A glutamate on a helix of the target sits where several antibody heavy-chain loops meet, and two more glutamates lie elsewhere in the same site. The target is a 2Fe-2S ferredoxin-type domain-containing protein from Bacillales, possibly just one domain of it. Every structure and outcome here is computed, with binding judged at the modelled interface rather than measured.

Target sequence: MGKFNIHVQPDNRTIESKEGNSILDIASQNGVKIKVGCKGGGCGICKIQVLEGEVERGITSRSVLSLEEIEQGYALSCKAEPKSDVVITYNRK

Starting antibody Fv: VH: EVKLLESGPGLVAPSESLSITCTISGFSSEDRIISWIRQPPGKGLEWLGVIYSDGKTYFNSLFKSRLSITRDNSKSQVFLEMDSLQTDDTAMYYCAKMQGKLYIAYWGQGTSVTVSS VL: EIVMTQSPKFMSTSIGDRVNITCKATQNVGNLLTWYQQKPGQSPQALIFLANYRKTGVPARFTGSGSGTDFTLTINNVKSEDLADYFCLQTYDDTLTFGSGTKLEIK

Predicted structure:
């Protein structure tokens, strides 16, 4: 129920979501290394770009994730939960 | 699953106005950017305009003077209004949801509009 | 306004052939270029976005290349189901523009 596939473009991996877990949590549990700064969404280091599908972004400070960034498809992986199958990318550096 | 459905008048007399409703269903993200596109019979795609979640709009300059795009978030609806229709405004009209500002990801099935006296 | 010039307007090909469709922008659009396929009687569907990213479910015989102003959609090993109109779209500007389209016919 609420299980969706997360395809991670840089890793060419597909991992399955778990209800109540953020994309970052699922990625970490499956060996996908998205950069983590503060885990609370305050620093923006965990940014991903949602290329396909829908996410719920959660409560996020606009100082960390601007409306323009949301319009460009960005989300914070530490807060975001998929609401469909998704394809994401992130900066490995 | 996001779905879009256009509902329009079908037939419009010349010089009259067009009103089309786009109803969006399924789970929607916080960022619901909706474009309107039309396609005259046997011709290409013409982008008409876009409305962002905050109500900000942009229009194709060729149509800007005749277009209005508005939204009602409580009903998950977006509206296209076009004034002073002529026979060359006959087309299939689509509403479509964008994936951010990257591309148009979800298309409605379209509604056919014929302008004829 | 950014004008997208698409060529050819028509192409007739045989099953198994390789087809190239080009799109040229009047301004640099980075990689914000999408290719759409529209089969007869259907709404358009995205094939490739960000110039070269193949959308999930699109066959690998479709590839996109280019950046800036010059873009190409390549269809390798054309199949009968590839009979369609093809359009490019730039999303770099706040006002979006489609190319004029390419009708692909199968001999």
């Amino acid at each position: 129920m609420g299980k969706f596939n997360i395809h991670v473009q840089p890793d060419n991996r597909t991992i399955e979501s778990k209800e109540g877990n953020s994309i970052l949590d699922i990625a970490s549990q499956n060996g996908v290394k998205i950069k983590v700064g503060c885990k609370g969404g305050g620093c923006g280091i965990c940014k991903i770009q949602v290329l396909e599908g829908e996410v719920e972004r959660g409560i996020t400070s606009r100082s960390v994730l601007s409306l323009e960034e949301i319009e460009q498809g960005y989300a914070l992986s530490c807060k975001a939960e998929p609401k469909s199958d998704v394809v994401i990318t992130y900066n490995r550096k | 699953e996001v779905k879009l459905l256009e509902s329009g008048p079908g037939l419009v007399a010349p010089s009259e106005s067009l009103s089309i409703t786009c109803t969006i269903s399924g789970f929607s993200s916080e960022d619901r950017i909706i474009s309107w596109i039309r396609q005259p019979p046997g011709k290409g795609l013409e982008w008409l305009g876009v409305i962002y979640s905050d109500g900000k709009t942009y229009f194709n300059s060729l149509f800007k003077s005749r277009l209005s795009i508005t939204r009602d978030n409580s009903k998950s609806q977006v509206f296209l209004e076009m004034d002073s229709l002529q026979t060359d405004d006959t087309a299939m009209y689509y509403c479509a949801k964008m994936q951010g500002k990257l591309y148009i990801a979800y298309w409605g099935q379209g509604t056919s509009v014929t302008v004829s006296s | 306004e950014i004008v997208m010039t698409q060529s050819p307007k028509f192409m007739s090909t045989s099953i198994g052939d390789r087809v190239n469709i080009t799109c040229k922008a009047t301004q640099n659009v980075g990689n914000l270029l999408t290719w759409y396929q529209q089969k007869p009687g259907q709404s358009p569907q995205a094939l490739i976005f960000l110039a070269n990213y193949r959308k999930t479910g699109v066959p690998a015989r479709f590839t996109g290349s280019g950046s800036g102003t010059d873009f190409t959609l390549t269809i390798n090993n054309v199949k009968s189901e590839d009979l369609a109109d093809y359009f490019c779209l730039q999303t770099y500007d706040d006002t979006l523009t489609f190319g004029s389209g390419t009708k692909l016919e199968i001999k």

HC and LC mark the antibody's heavy and light chains, each numbered sequentially, and residues with neither label belong to the target. Each design is compared with the parent, the best design so far.

## Design 1: HC 101

Does K to L at HC position 101 loosen the hold on the target?

Prediction: Yes, the modelled hold is much weaker. In CDR-H3, HC K101 lies against the helical E71, and their backbones share a hydrogen bond. Leucine yields no reliable pose. It could make the same backbone bond, so the lysine's long, positive side chain probably matters.

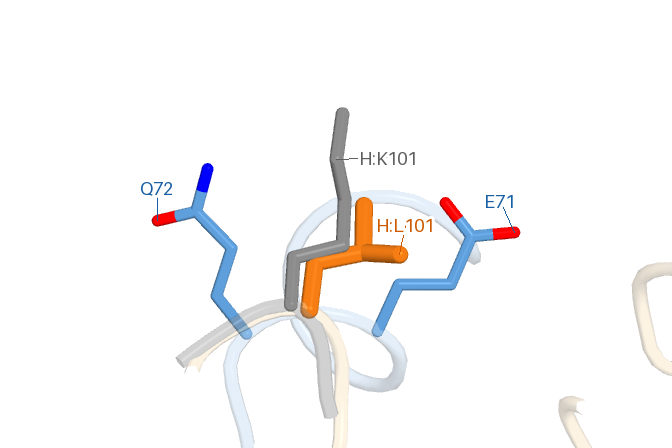
K to L at HC position 101 near E71 and Q72, with the old side chain gray, the new one orange and target residues blue. Each close-up shows one of several predicted models, with close polar atoms joined by dashes; some don't hold up in repeat predictions, and the text doesn't count them.

## Design 2: HC 106

True or false: Y to S at HC position 106 changes binding very little.

Prediction: True, computed binding is about the same. This CDR-H3 tyrosine only grazes G53 and E54, so little seems to be lost when serine makes no lasting contact. The parent stays.

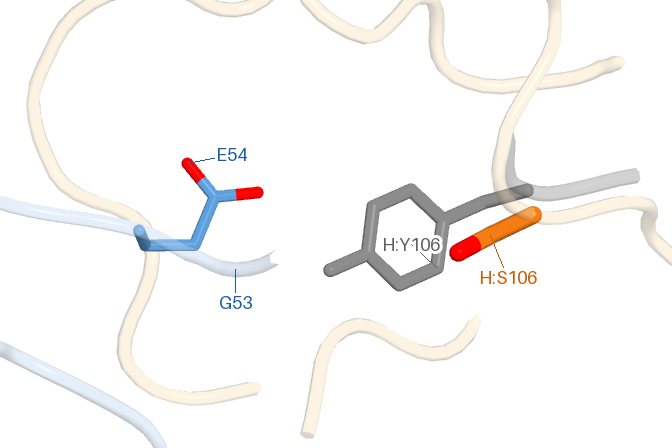
Y to S at HC position 106, with G53 and E54.

## Design 3: LC 53

If the binder carries Y to V at LC position 53, does binding get stronger?

Prediction: No, it is expected to stay about level. The CDR-L2 tyrosine rests on Q9 and L51 and hydrogen-bonds to E52. Valine only brushes Q9, while LC K55 gains packing against E52. The ring appears dispensable, but the parent is kept.

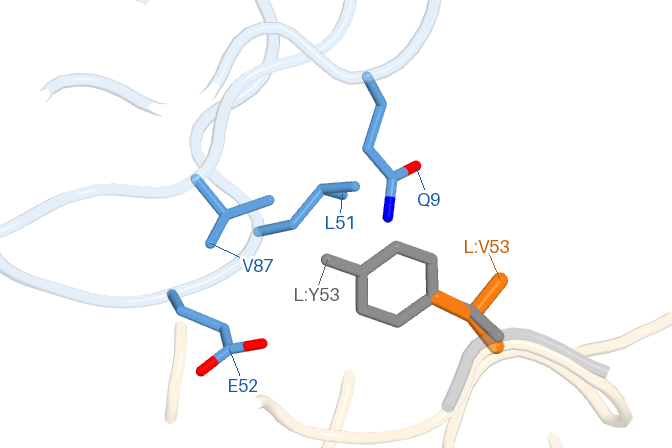
Y to V at LC position 53, with Q9, L51, E52 and V87.

## Design 4: LC 53

Does Y to N at LC position 53 reduce the hold?

Prediction: No, the modelled hold becomes firmer. Asparagine gives up the tyrosine's contacts with L51 and E52 but hydrogen-bonds to Q9, an amide pairing that valine cannot offer. Elsewhere, HC F27 settles against V55 and E56, and HC S29 hydrogen-bonds to R57, so the gain may partly reflect a shifted fit. This design becomes the parent.

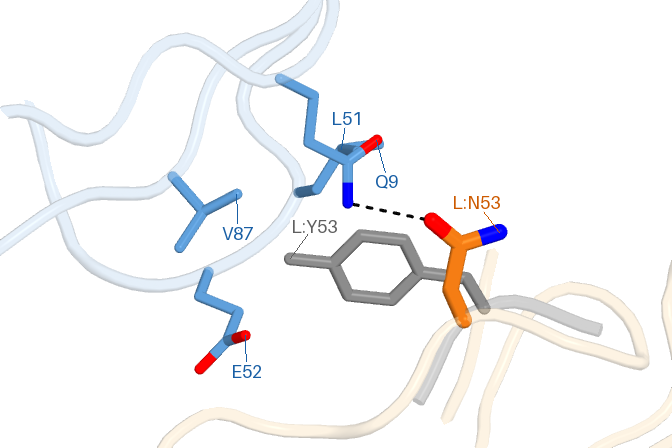
Y to N at LC position 53, with Q9, L51, E52 and V87.

## Design 5: HC 106

True or false: Y to R at HC position 106 makes little difference.

Prediction: False, computed binding deteriorates. In the new parent, the tyrosine packs against E54 and hydrogen-bonds to it, so there is now more to lose. Arginine finds no stable contact despite its complementary charge. HC F27 also leaves V55, HC S29 leaves R57, and HC D54 leaves L67.

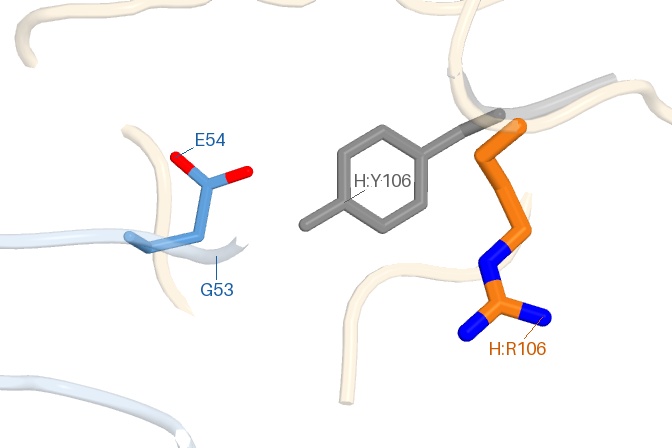
Y to R at HC position 106, with G53 and E54.

## Design 6: HC 56

Would K to R at HC position 56 strengthen binding?

Prediction: Yes, binding is expected to strengthen. This CDR-H2 lysine forms a salt bridge with E71 in the starting design but hardly reaches it in the parent. Arginine restores the bridge, plausibly through its longer reach and broad charged tip, although HC D54 loses contact with L67. This design becomes the parent.

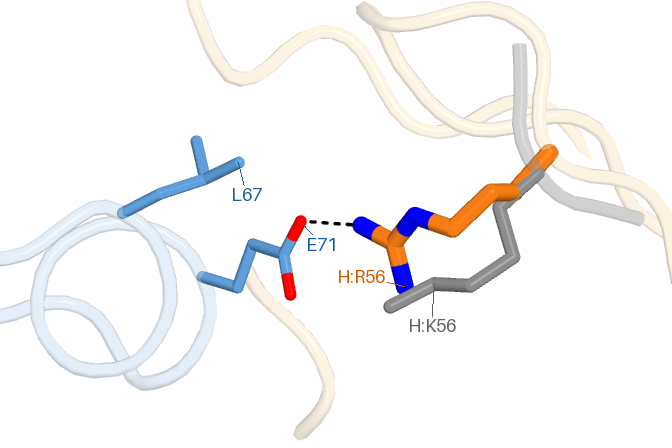
K to R at HC position 56, with L67 and E71.

## Design 7: HC 31

Does D to E at HC position 31 weaken the hold?

Prediction: No, the modelled hold is essentially unaffected. The CDR-H1 aspartate forms a salt bridge with R57 but sits near the like-charged E54. Glutamate keeps the bridge, avoids that close approach and touches I70. These apparent gains bring no clear benefit, and the parent stays.

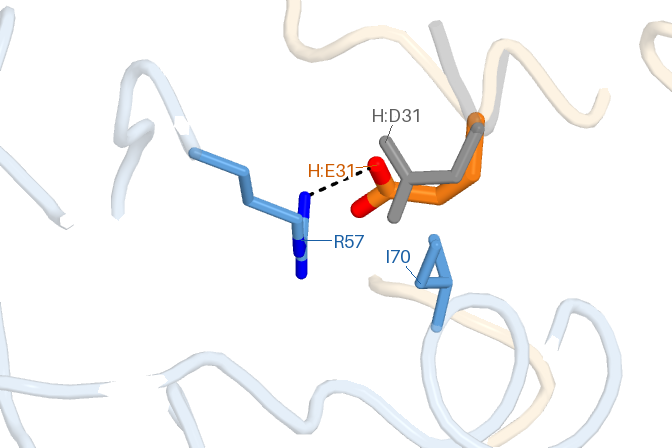
D to E at HC position 31, with R57 and I70.

## Design 8: HC 106

True or false: Y to K at HC position 106 leaves binding much as it is.

Prediction: False, computed binding declines. The tyrosine's hydrogen bond to E54 disappears, and lysine, like arginine, makes no lasting contact in its place. Positive charge near an acidic residue evidently needs the right placement too.

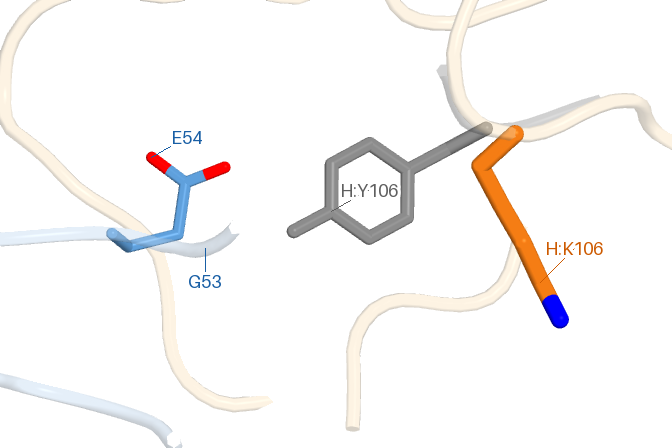
Y to K at HC position 106, with G53 and E54.

## Design 9: LC 92

With Y to H at LC position 92, does binding get stronger?

Prediction: No, it is expected to remain similar. Neither residue at this CDR-L3 position steadily touches the target. A hydrogen bond appears between HC S29 and E54 without a clear benefit, so the parent is kept.

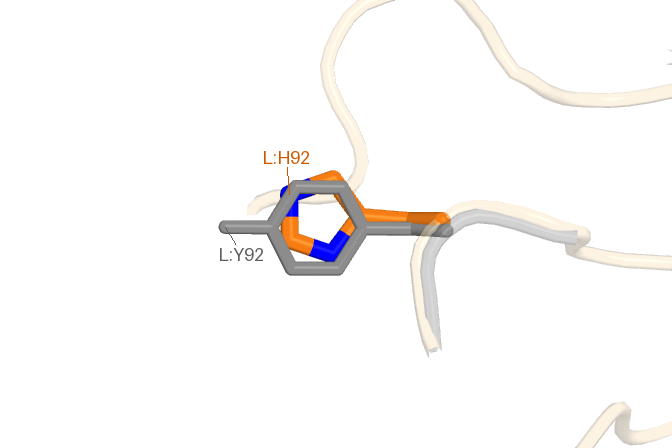
Y to H at LC position 92, with no target residue close enough to draw.

## Design 10: HC 103

Does Y to H at HC position 103 loosen the hold?

Prediction: Yes, the modelled hold is reduced. Histidine preserves this CDR-H3 tyrosine's hydrogen bond to the L51 backbone, and HC L102 gains contact with L51. However, the hydrogen bond from HC Y106 to E54 and the salt bridge from LC K55 to E52 both vanish. The larger ring may help position its neighbours.

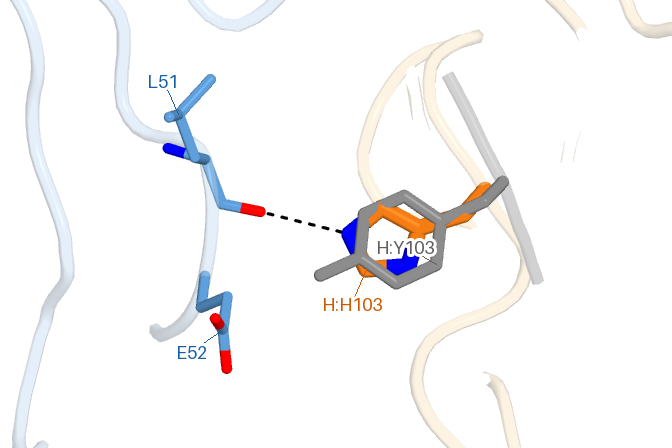
Y to H at HC position 103, with L51 and E52.

## Design 11: HC 99

True or false: Q to Y at HC position 99 barely alters binding.

Prediction: False, computed binding deteriorates sharply. The CDR-H3 glutamine lies against L51 and E52 and hydrogen-bonds to the G53 backbone. With tyrosine, no convincing pose emerges. A bulky ring probably cannot fit where the slender amide meets the target's main chain.

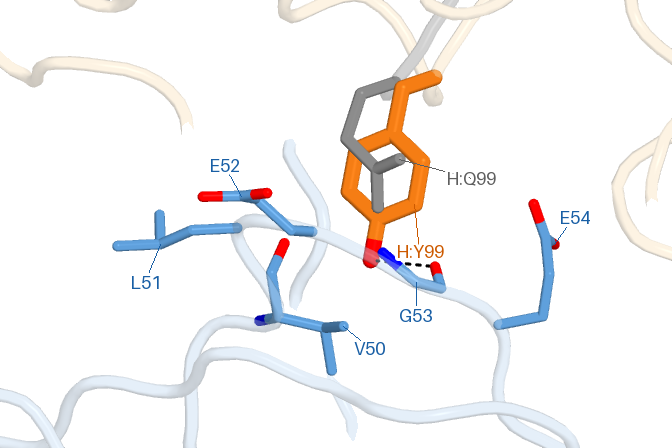
Q to Y at HC position 99, with V50, L51, E52, G53 and E54.

## Design 12: HC 52

If the binder carries Y to K at HC position 52, does binding improve?

Prediction: No, it is expected to weaken. The CDR-H2 tyrosine packs against E71, and lysine makes a salt bridge there instead. Meanwhile, HC F27 loses its packing on V55, E56 and K83, and HC E30 approaches the like-charged E56. New hydrogen bonds from the backbones of HC F27 and HC S28, to K83 and E54 respectively, apparently cannot compensate.

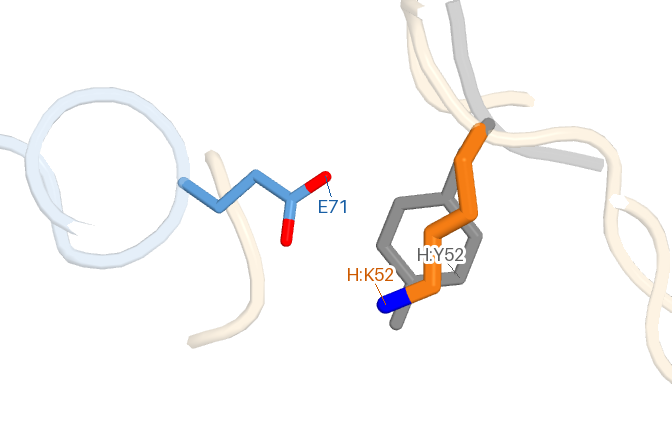
Y to K at HC position 52, with E71.

## Design 13: HC 29

Does S to L at HC position 29 reduce the hold?

Prediction: Yes, the modelled hold slackens. The serine only skims E54, V55 and R57, and leucine makes no lasting contact. HC R32 now bonds to E54 and the V55 backbone but nears the like-charged R57, while HC F27 loses its packing on V55, E56 and K83. The bulkier residue seems to rearrange CDR-H1.

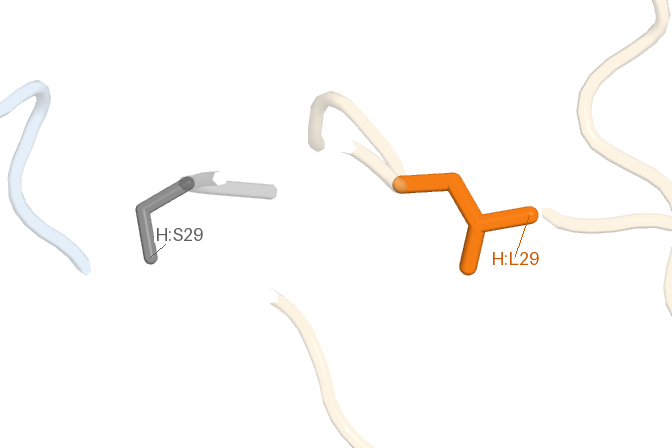
S to L at HC position 29, with the old binder laid onto the new pose and no target residue close enough to draw.

## Design 14: HC 103

True or false: Y to R at HC position 103 has little effect on binding.

Prediction: False, computed binding falls steeply. Arginine keeps the hydrogen bond to the L51 backbone, but LC K55 loses both its packing and its salt bridge with E52. As with histidine, preserving that one hydrogen bond is not enough.

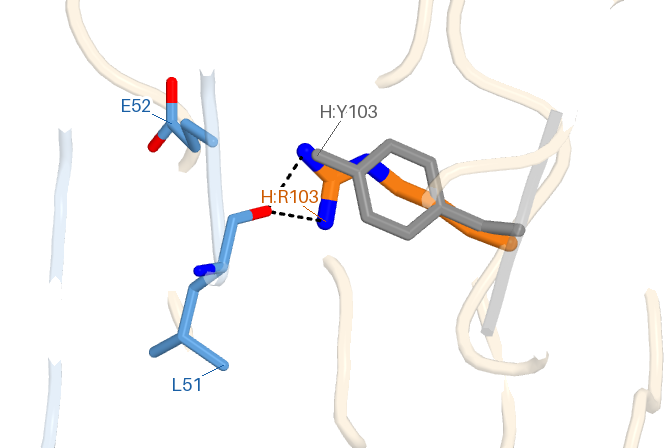
Y to R at HC position 103, with L51 and E52.

## Design 15: HC 103

Would Y to I at HC position 103 make binding stronger?

Prediction: No, it is expected to be far weaker, and no dependable pose is found. Isoleucine's side chain cannot hydrogen-bond to the L51 backbone and has no flat ring. Together, the three replacements suggest that both tyrosine's shape and its polar tip matter.

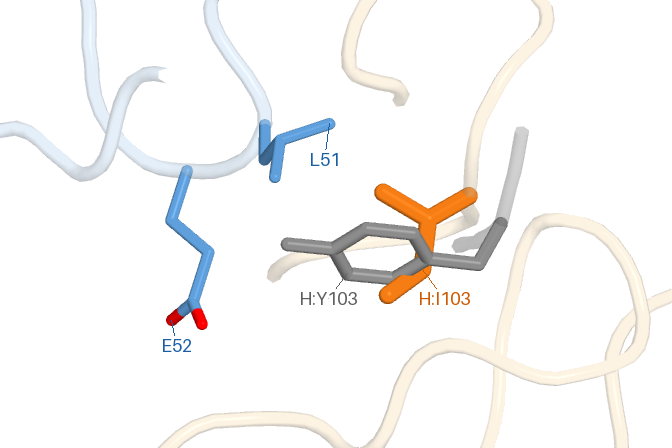
Y to I at HC position 103, with L51 and E52.

## Design 16: HC 56

Does R to N at HC position 56 weaken the hold?

Prediction: Yes, the modelled hold is greatly reduced. Short, neutral asparagine loses the salt bridge to E71 and makes no steady contact, and HC F27 comes away from V55, E56 and K83. Alongside the lysine comparison, this suggests a need for both reach and positive charge.

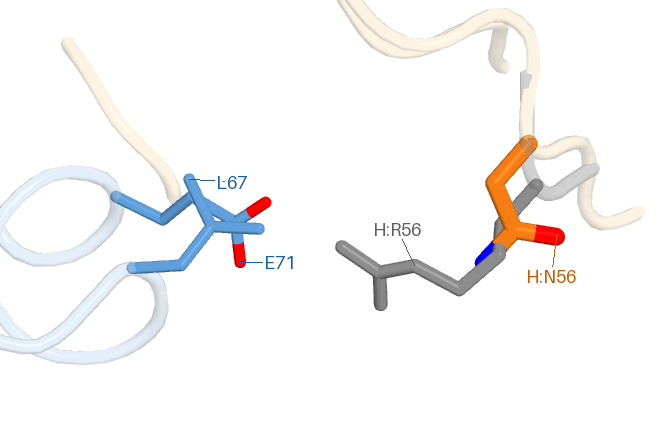
R to N at HC position 56, with L67 and E71.

## The best design

Design 6 is the best overall, carrying Y to N at LC position 53 and K to R at HC position 56. Its predicted binding is far better than the starting design's, though confidence in the modelled interface is only moderate.

Final sequence: VH: EVKLLESGPGLVAPSESLSITCTISGFSSEDRIISWIRQPPGKGLEWLGVIYSDGRTYFNSLFKSRLSITRDNSKSQVFLEMDSLQTDDTAMYYCAKMQGKLYIAYWGQGTSVTVSS VL: EIVMTQSPKFMSTSIGDRVNITCKATQNVGNLLTWYQQKPGQSPQALIFLANNRKTGVPARFTGSGSGTDFTLTINNVKSEDLADYFCLQTYDDTLTFGSGTKLEIK

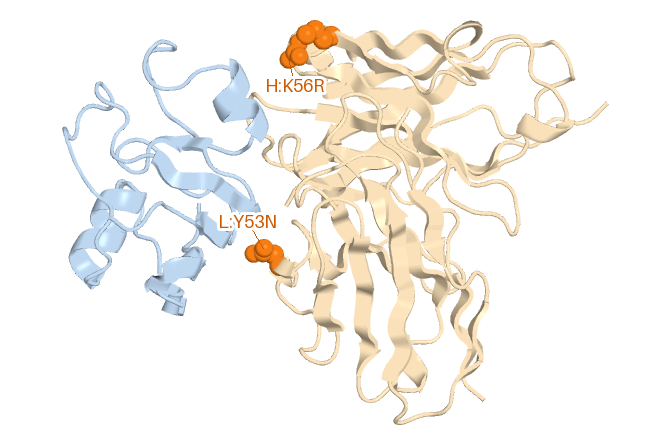
The whole final complex, with the target pale blue, the binder pale orange and the side chains that differ from the start as orange spheres.

## What does this target want?

Around E71, the predictions favor arginine at HC 56, lysine at HC 101 and a packing tyrosine at HC 52. Along L51 to E54, they favor a slender glutamine at HC 99 and tyrosine at HC 103, both bonding to the target's backbone, plus tyrosine at HC 106 when it reaches E54. Beside Q9, they favor a small amide at LC 53. Either acidic residue at HC 31 pairs with R57.

The salt bridges from HC K97 to E54 and LC K55 to E52, and the packing of HC F27, also feature in the best model, though those residues are never mutated.

The predictions disfavor bulk at HC 29 and HC 99, leucine at HC 101, and a short neutral residue at HC 56. Acidic as the site is, they also disfavor trading the tyrosines at HC 52, 103 and 106 for positive charges.